Substitutions in a nanobody directed at a MerR family transcriptional regulator

The nanobody covered two helical stretches and the loop between them on a MerR family transcriptional regulator from Bacillales, possibly just one domain of that protein. This surface combined aromatic and aliphatic side chains with a histidine, an arginine and several glutamates. Every structure and every effect on binding described here was computed by a structure prediction model, and none was measured.

Target sequence: MTYHFEIGWCSMRYRLCELPELLEIPRTTIRNWLTIFHEFIPTVHQGKSVFYDQHAVSVLKRIRFLREHLYSHSTIKEILLEEGYETVVITSVI

Starting nanobody, 113 residues: QVQLVESGGGLVQPGRSLRLSCAASGYTSSVFLWAWYRQAPGKQRELVASIHRSGYTVYADSVKGRFTISRDNGKNTVYLQMNSLKPEDTAVYYCNVEDSDYWGQGTQVTVSS

Modelled complex:
Amino acid sequence: MTYHFEIGWCSMRYRLCELPELLEIPRTTIRNWLTIFHEFIPTVHQGKSVFYDQHAVSVLKRIRFLREHLYSHSTIKEILLEEGYETVVITSVI
Amino acid sequence: QVQLVESGGGLVQPGRSLRLSCAASGYTSSVFLWAWYRQAPGKQRELVASIHRSGYTVYADSVKGRFTISRDNGKNTVYLQMNSLKPEDTAVYYCNVEDSDYWGQGTQVTVSS
Repeated sequence: MTYHFEIGWCSMRYRLCELPELLEIPRTTIRNWLTIFHEFIPTVHQGKSVFYDQHAVSVLKRIRFLREHLYSHSTIKEILLEEGYETVVITSVI
Repeated sequence: QVQLVESGGGLVQPGRSLRLSCAASGYTSSVFLWAWYRQAPGKQRELVASIHRSGYTVYADSVKGRFTISRDNGKNTVYLQMNSLKPEDTAVYYCNVEDSDYWGQGTQVTVSS
């Protein structure tokens, strides 16, 4: 667990290995979701290390809730957009 | 304070239909997700159906093709149309929003010959 201070904000950062206990989700499931839902889950790079902030945690918790209500992965992507979750912007330049 | 009031249950013969309603009060913002649950004696409460504000719906396998969930945002109400009822559908039915901590009394559905 690593503190990051950015623009007057104090935010927690987590490594992938910390997420299963925090979220009560198996590590293999989290890895699958990080791949499937990558456009909604920001990463923070510090050197060679990858971290996940509270926004990433909140998205993963919402995915868990929707999966518990039996929504498919593709439907969850559409629901996340409808609920106002922003994508990690990679502009599809024309 | 959130209040949920379920209605429309009753005693019916197998193969008949019932329409359940649930009204929510104390909400001033959009509800994203409504769900219907049911609990038979001695069993855990189970998800029956859910409907999202986007229009997507989900049904438990045991009720697919027989039950239809719908919502009326203007009345802040969710419905469950239950067709082709079976004895296995006998339970107390509850609605909920976003898995809130508040539950109504439920409405009893009894299907028996």

Residues were numbered sequentially along each chain, with no antibody numbering scheme. Each mutant was compared with the parent sequence, meaning the best design up to that point. All substitutions were in the binder.

Y56D, in CDR2, was predicted to diminish binding greatly. The binder's Tyr56 had rested against the target's Thr75 and Glu78, whereas the mutant could not be placed on the target with confidence. Aspartate would have brought a negative charge toward Glu78, so repulsion was a plausible cause. The starting design remained the parent sequence.

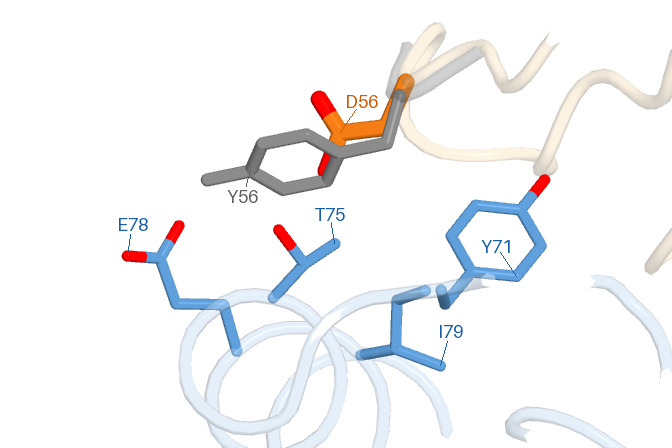
Y56D laid onto the earlier design's pose near the target's Tyr71, Thr75, Glu78 and Ile79, with the old side chain gray, the new one orange and target residues blue. These views use one predicted model apiece and draw its polar contacts as dashes; the discussion ignores those that don't recur across predictions.

With S54N, also in CDR2, the modelled interaction got weaker. Ser54 had lain against the target's Glu82, and the asparagine mutant had no reliable pose. The longer amide may have been hard to accommodate there, although no structure could support that reading. Serine was retained.

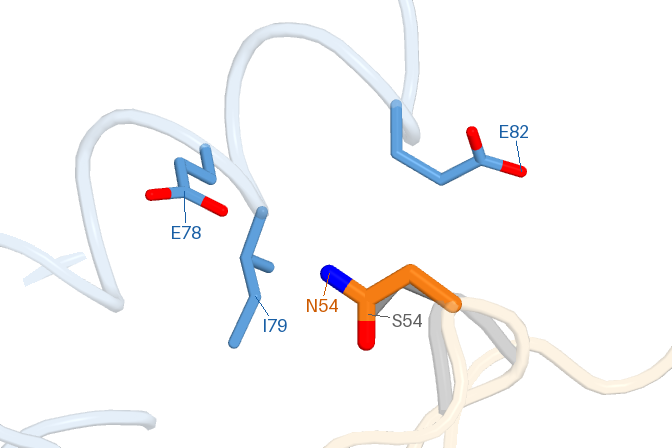
S54N beside the target's Glu78, Ile79 and Glu82.

L33T, in CDR1, made the modelled interaction much weaker. Leu33 had packed against the ring of the target's Tyr71, and with threonine the binding mode became uncertain. A shorter, more polar side chain that branches close to the backbone probably could not supply the same nonpolar fit. The substitution was dropped.

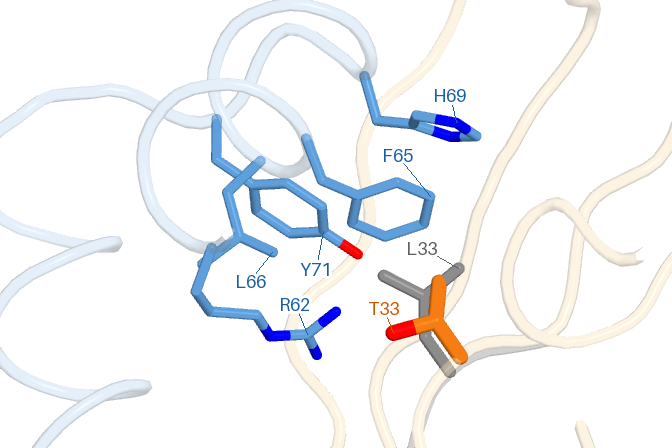
L33T with the target's Phe65, Leu66, His69 and Tyr71.

T57P, in CDR2, was predicted to boost binding. Thr57 had only grazed the target's Tyr71, and proline made no consistent contact with the target, but its neighbors changed. The backbones of the binder's His52 and Tyr56 gained hydrogen bonds to Tyr71, while Ser50 lost its hydrogen bond to that residue. The target's Glu82 also lost its contact with His52 and its salt bridge with Arg53. Proline restricts the backbone, and it may have held CDR2 in a shape better suited to Tyr71. This mutant became the parent sequence.

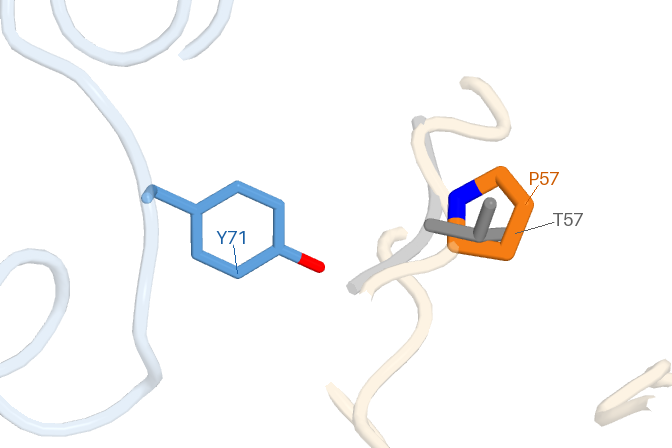
T57P near the target's Tyr71.

The neighboring substitution V58Y produced a large fall in predicted binding. Val58 had sat against the target's loop residues Leu70 and Tyr71, and the mutant yielded no trustworthy complex. A bulky ring probably had too little room between CDR2 and that loop, and it was not kept.

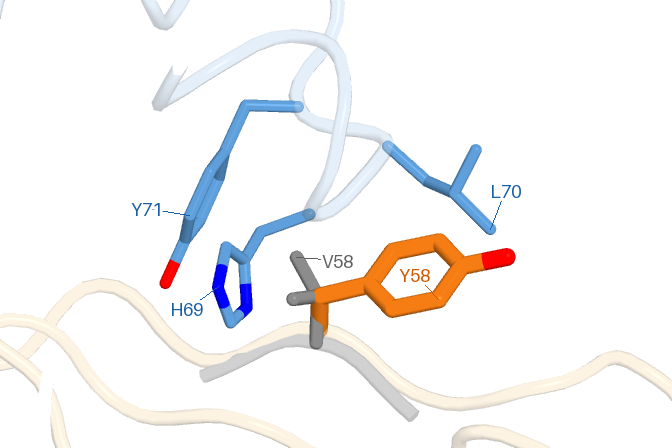
V58Y facing the target's His69, Leu70 and Tyr71.

When D99L was introduced into CDR3, the modelled interaction got far weaker. Asp99 had packed on the target's Phe65 while lying near the like charge of Glu68. Leucine removed that repulsion and might have seemed a natural partner for an aromatic ring, yet it made only marginal contact with Phe65. The binder's Ser50 also lost its packing on Tyr71, although Arg53 recovered its salt bridge with Glu82. The way aspartate sat against this helix seemed to matter more than its unfavorable neighbor, and Asp99 stayed.

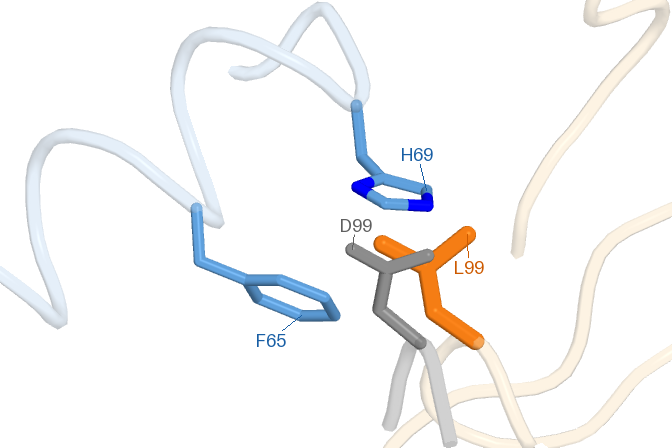
D99L beside the target's Phe65 and His69.

Y56F left predicted binding essentially unchanged. In the parent sequence, Tyr56 packed against the target's Tyr71, Thr75 and Ile79 and formed a hydrogen bond with Glu78. Phenylalanine kept that packing and the backbone hydrogen bond to Tyr71, but merely rested against Glu78. The binder's Arg53 again paired with Glu82. The tyrosine hydroxyl appeared dispensable, but removing it offered no advantage, so the parent sequence stood.

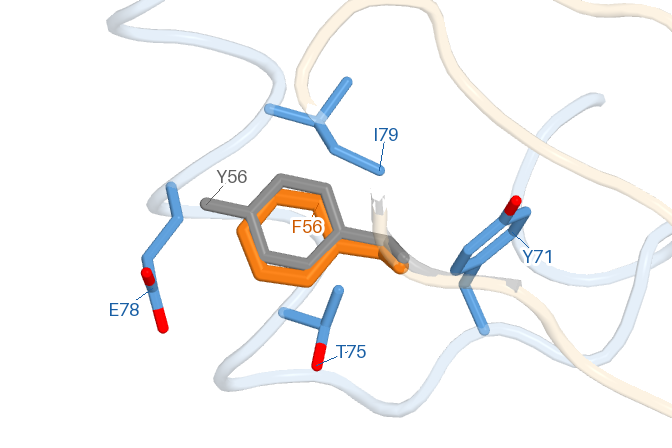
Y56F among the target's Tyr71, Thr75, Glu78 and Ile79.

V58A strengthened the modelled interaction. Alanine touched the target's Leu70 and Tyr71 just as valine had, and the binder's Arg53 regained both its packing and its salt bridge with Glu82. Together with the tyrosine result, this suggested a tight space in which a methyl group was enough and perhaps let CDR2 settle more comfortably. V58A was carried forward, making the parent sequence T57P+V58A.

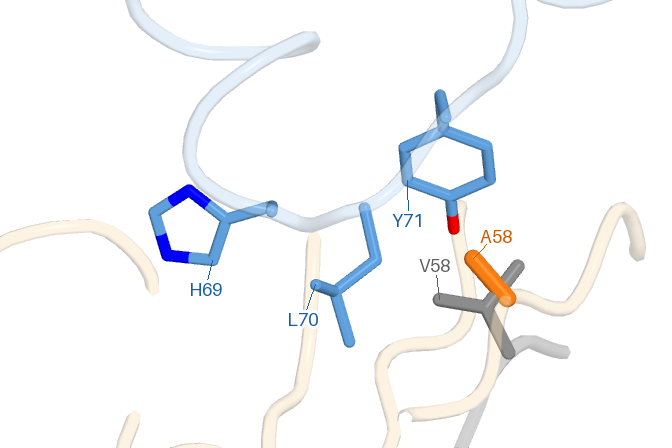
V58A facing the target's His69, Leu70 and Tyr71.

Next came F32K, in CDR1, which was predicted to boost binding. Phe32 had packed against the target's Glu83, whereas lysine only brushed Glu83 and Arg62. Elsewhere, the binder's Ser50 gained packing on His69, and its Glu98 came near the like charge of Glu83. A flexible, positive side chain may have suited this partly acidic area better than a hydrophobic ring, but lysine formed no salt bridge and the contacts did not clearly explain the gain. The parent sequence became F32K+T57P+V58A.

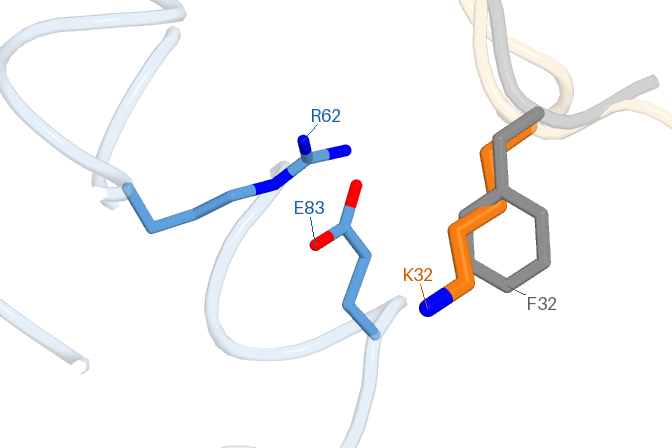
F32K near the target's Arg62 and Glu83.

For Y56W, the modelled interaction was about as strong as before. Tryptophan reproduced the contacts that tyrosine now made, with a backbone hydrogen bond to the target's Tyr71 and packing on Thr75 and Glu78. The larger ring fitted but found no new partner, and it was not adopted.

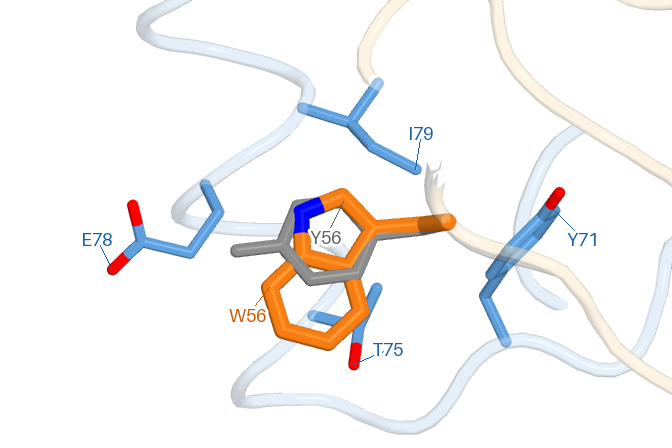
Y56W with the target's Tyr71, Thr75, Glu78 and Ile79.

Y56R made no appreciable difference to predicted binding. Arginine preserved tyrosine's contacts and added a salt bridge with the target's Glu78, while packing on Glu82 passed from the binder's Ser54 to His52. An ion pair exposed to water often gains little once the cost of desolvating and ordering its side chains is paid, which may have been the case here. Tyrosine was kept.

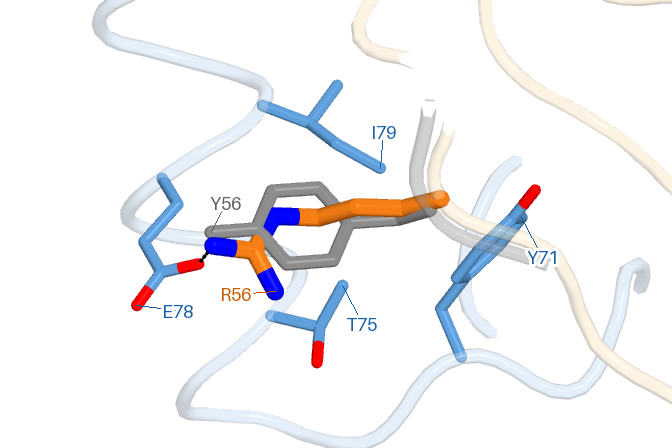
Y56R alongside the target's Tyr71, Thr75, Glu78 and Ile79.

With Y56I, predicted binding held steady. Isoleucine retained the backbone hydrogen bond and the contact with the target's Thr75, but packed on Tyr71 in place of Glu78. The binder's His52 again took over the Glu82 contact from Ser54. Neither an aromatic ring nor contact with Glu78 appeared necessary, and the parent sequence was unchanged.

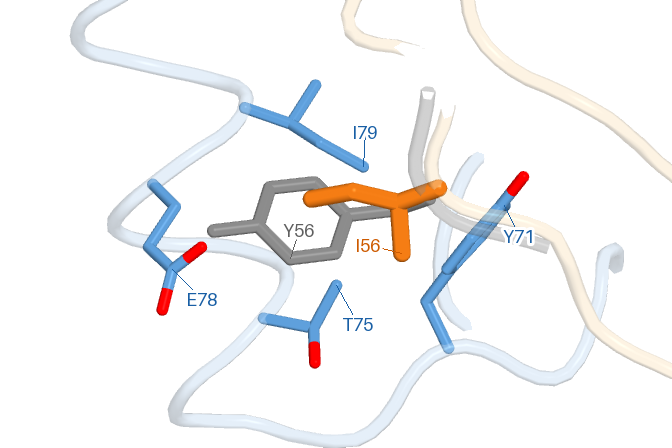
Y56I near the target's Tyr71, Thr75, Glu78 and Ile79.

Y56H neither strengthened nor weakened the modelled interaction to any clear degree. Histidine formed a hydrogen bond with the target's Glu78 where tyrosine had packed against it, and the Thr75 contact and backbone bond to Tyr71 persisted. As with arginine, a polar link to Glu78 seemed to add little, so histidine was not carried forward.

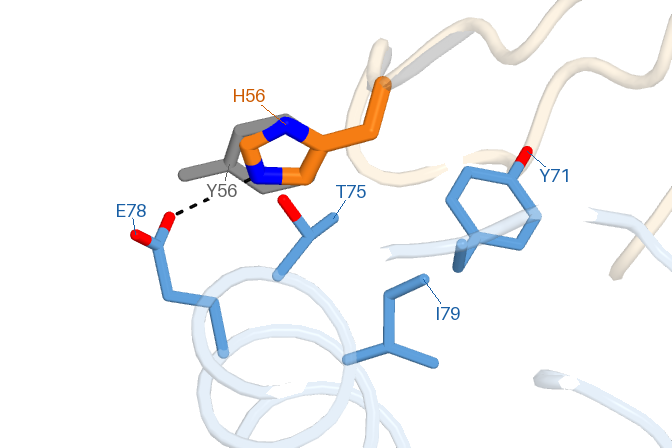
Y56H beside the target's Tyr71, Thr75, Glu78 and Ile79.

S50K, in CDR2, was predicted to diminish binding sharply. Ser50 had nestled against the target's His69 and Tyr71 and formed a hydrogen bond with the His69 backbone. The lysine mutant had no dependable docking arrangement. A long, charged side chain was probably too much for a confined spot that a small hydroxyl had suited, and serine remained.

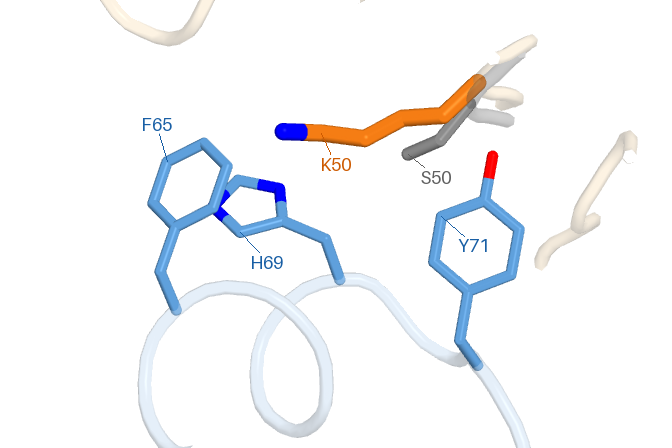
S50K with the target's Phe65, His69 and Tyr71.

The modelled interaction got much weaker with E98F, in CDR3. Glu98 had formed a salt bridge with the target's Arg62 and packed on Phe65, despite lying near Glu83. Phenylalanine kept only the Phe65 contact. The binder's Asp99 also moved away from Phe65 and Glu68, and Ser50 lost its packing on His69. The salt bridge probably helped position CDR3, and neither aromatic packing nor relief of the repulsion from Glu83 compensated. The mutant was set aside.

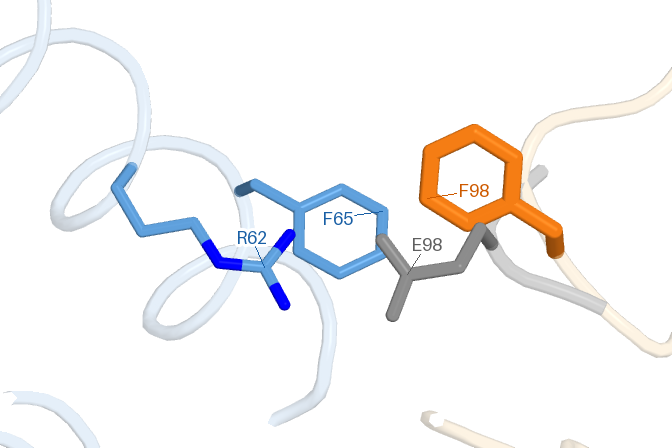
E98F facing the target's Arg62 and Phe65.

L33M, in CDR1, lowered predicted binding. Methionine touched the same target residues as leucine did in this parent sequence: Phe65, His69 and Tyr71. However, the binder's Ser50 no longer packed on His69, and Asp99 drew away from Phe65 and Glu68. An unbranched, flexible chain may have filled the site less precisely and supported the surrounding contacts less well. Leucine was retained.

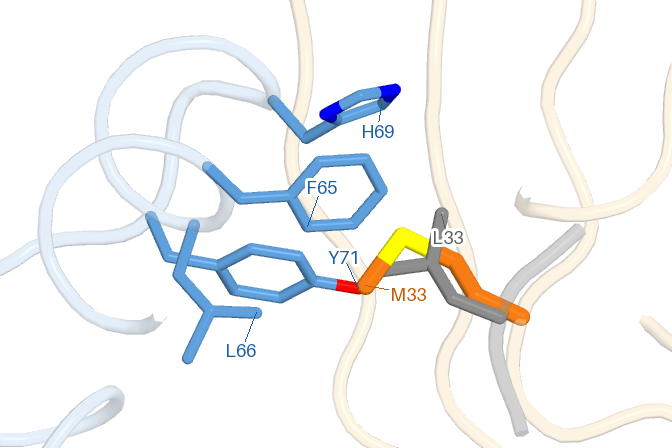
L33M among the target's Phe65, Leu66, His69 and Tyr71.

L33Y caused a large drop in predicted binding. Tyrosine kept leucine's contacts with the target's Phe65 and Tyr71 but exchanged His69 for Leu66. The binder's Lys32 came close to the like charge of Arg62. In addition, the backbone of the binder's Ile51 gained a hydrogen bond to Tyr71, His52 packed on Glu82, and Glu98 moved away from Glu83, but these changes did not make up the loss. The ring seemed to force a rearrangement, and the threonine, methionine and tyrosine results together suggested a site matched to leucine's size and shape. The parent sequence stood.

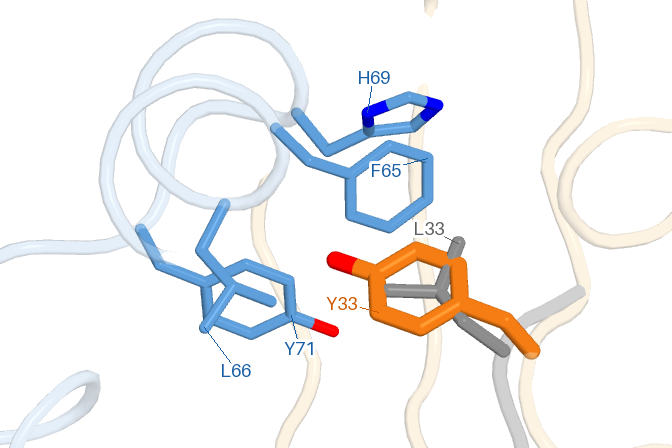
L33Y with the target's Phe65, Leu66, His69 and Tyr71.

Under Y56P, the modelled interaction stayed about level. Proline gave up tyrosine's packing on the target's Glu78 but kept the Thr75 contact and the backbone hydrogen bond to Tyr71. Because proline lacks an amide hydrogen, that bond presumably used its carbonyl oxygen. A contact made through the backbone would help explain why such varied side chains were tolerated here. Proline was not adopted.

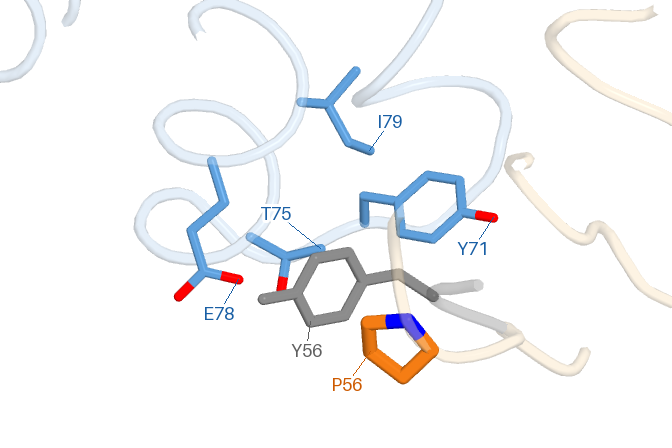
Y56P near the target's Tyr71, Thr75, Glu78 and Ile79.

The best design overall was F32K+T57P+V58A. Its modelled interaction was much stronger than that of the starting nanobody, and its interface was predicted with confidence.

Final sequence: QVQLVESGGGLVQPGRSLRLSCAASGYTSSVKLWAWYRQAPGKQRELVASIHRSGYPAYADSVKGRFTISRDNGKNTVYLQMNSLKPEDTAVYYCNVEDSDYWGQGTQVTVSS

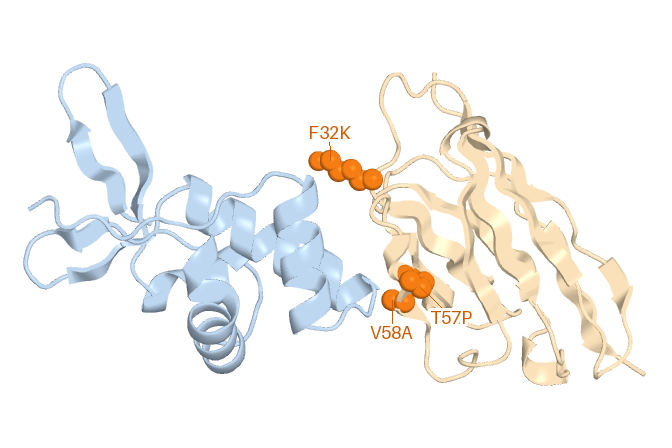
The whole final complex, with the target pale blue, the binder pale orange and the side chains changed by F32K+T57P+V58A as orange spheres.

The predictions favored a close fit around the target's Phe65, His69, Leu70 and Tyr71. On the binder, that meant leucine at position 33, a small hydrogen-bonding serine at 50 and a small alanine at 58. Proline was favored at 57, apparently for its effect on the loop, as it brought backbone hydrogen bonds from positions 52 and 56 to Tyr71. The framework residues Tyr37 and Leu47 completed this region by contacting His69 and, for Leu47, Leu70, although neither was varied.

Around that center, the predictions favored keeping the binder's Glu98 paired with the target's Arg62, and Asp99 against Phe65, where in the final model it also formed a hydrogen bond with His69. The target's Glu82 and Glu83 were met by the binder's Arg53 and His52, both untested, and by Ser54, which was preferred to asparagine. Lysine was preferred to phenylalanine at 32. Position 56 accepted aromatic, aliphatic and positive side chains without predicted gain. Only aspartate was disfavored there, though it was tested in the starting background alone. The other changes to avoid, according to the predictions, were added bulk at 50 or 58, departures from leucine's shape at 33, and hydrophobic replacements for the CDR3 acids at 98 and 99, even where they removed a nearby like charge.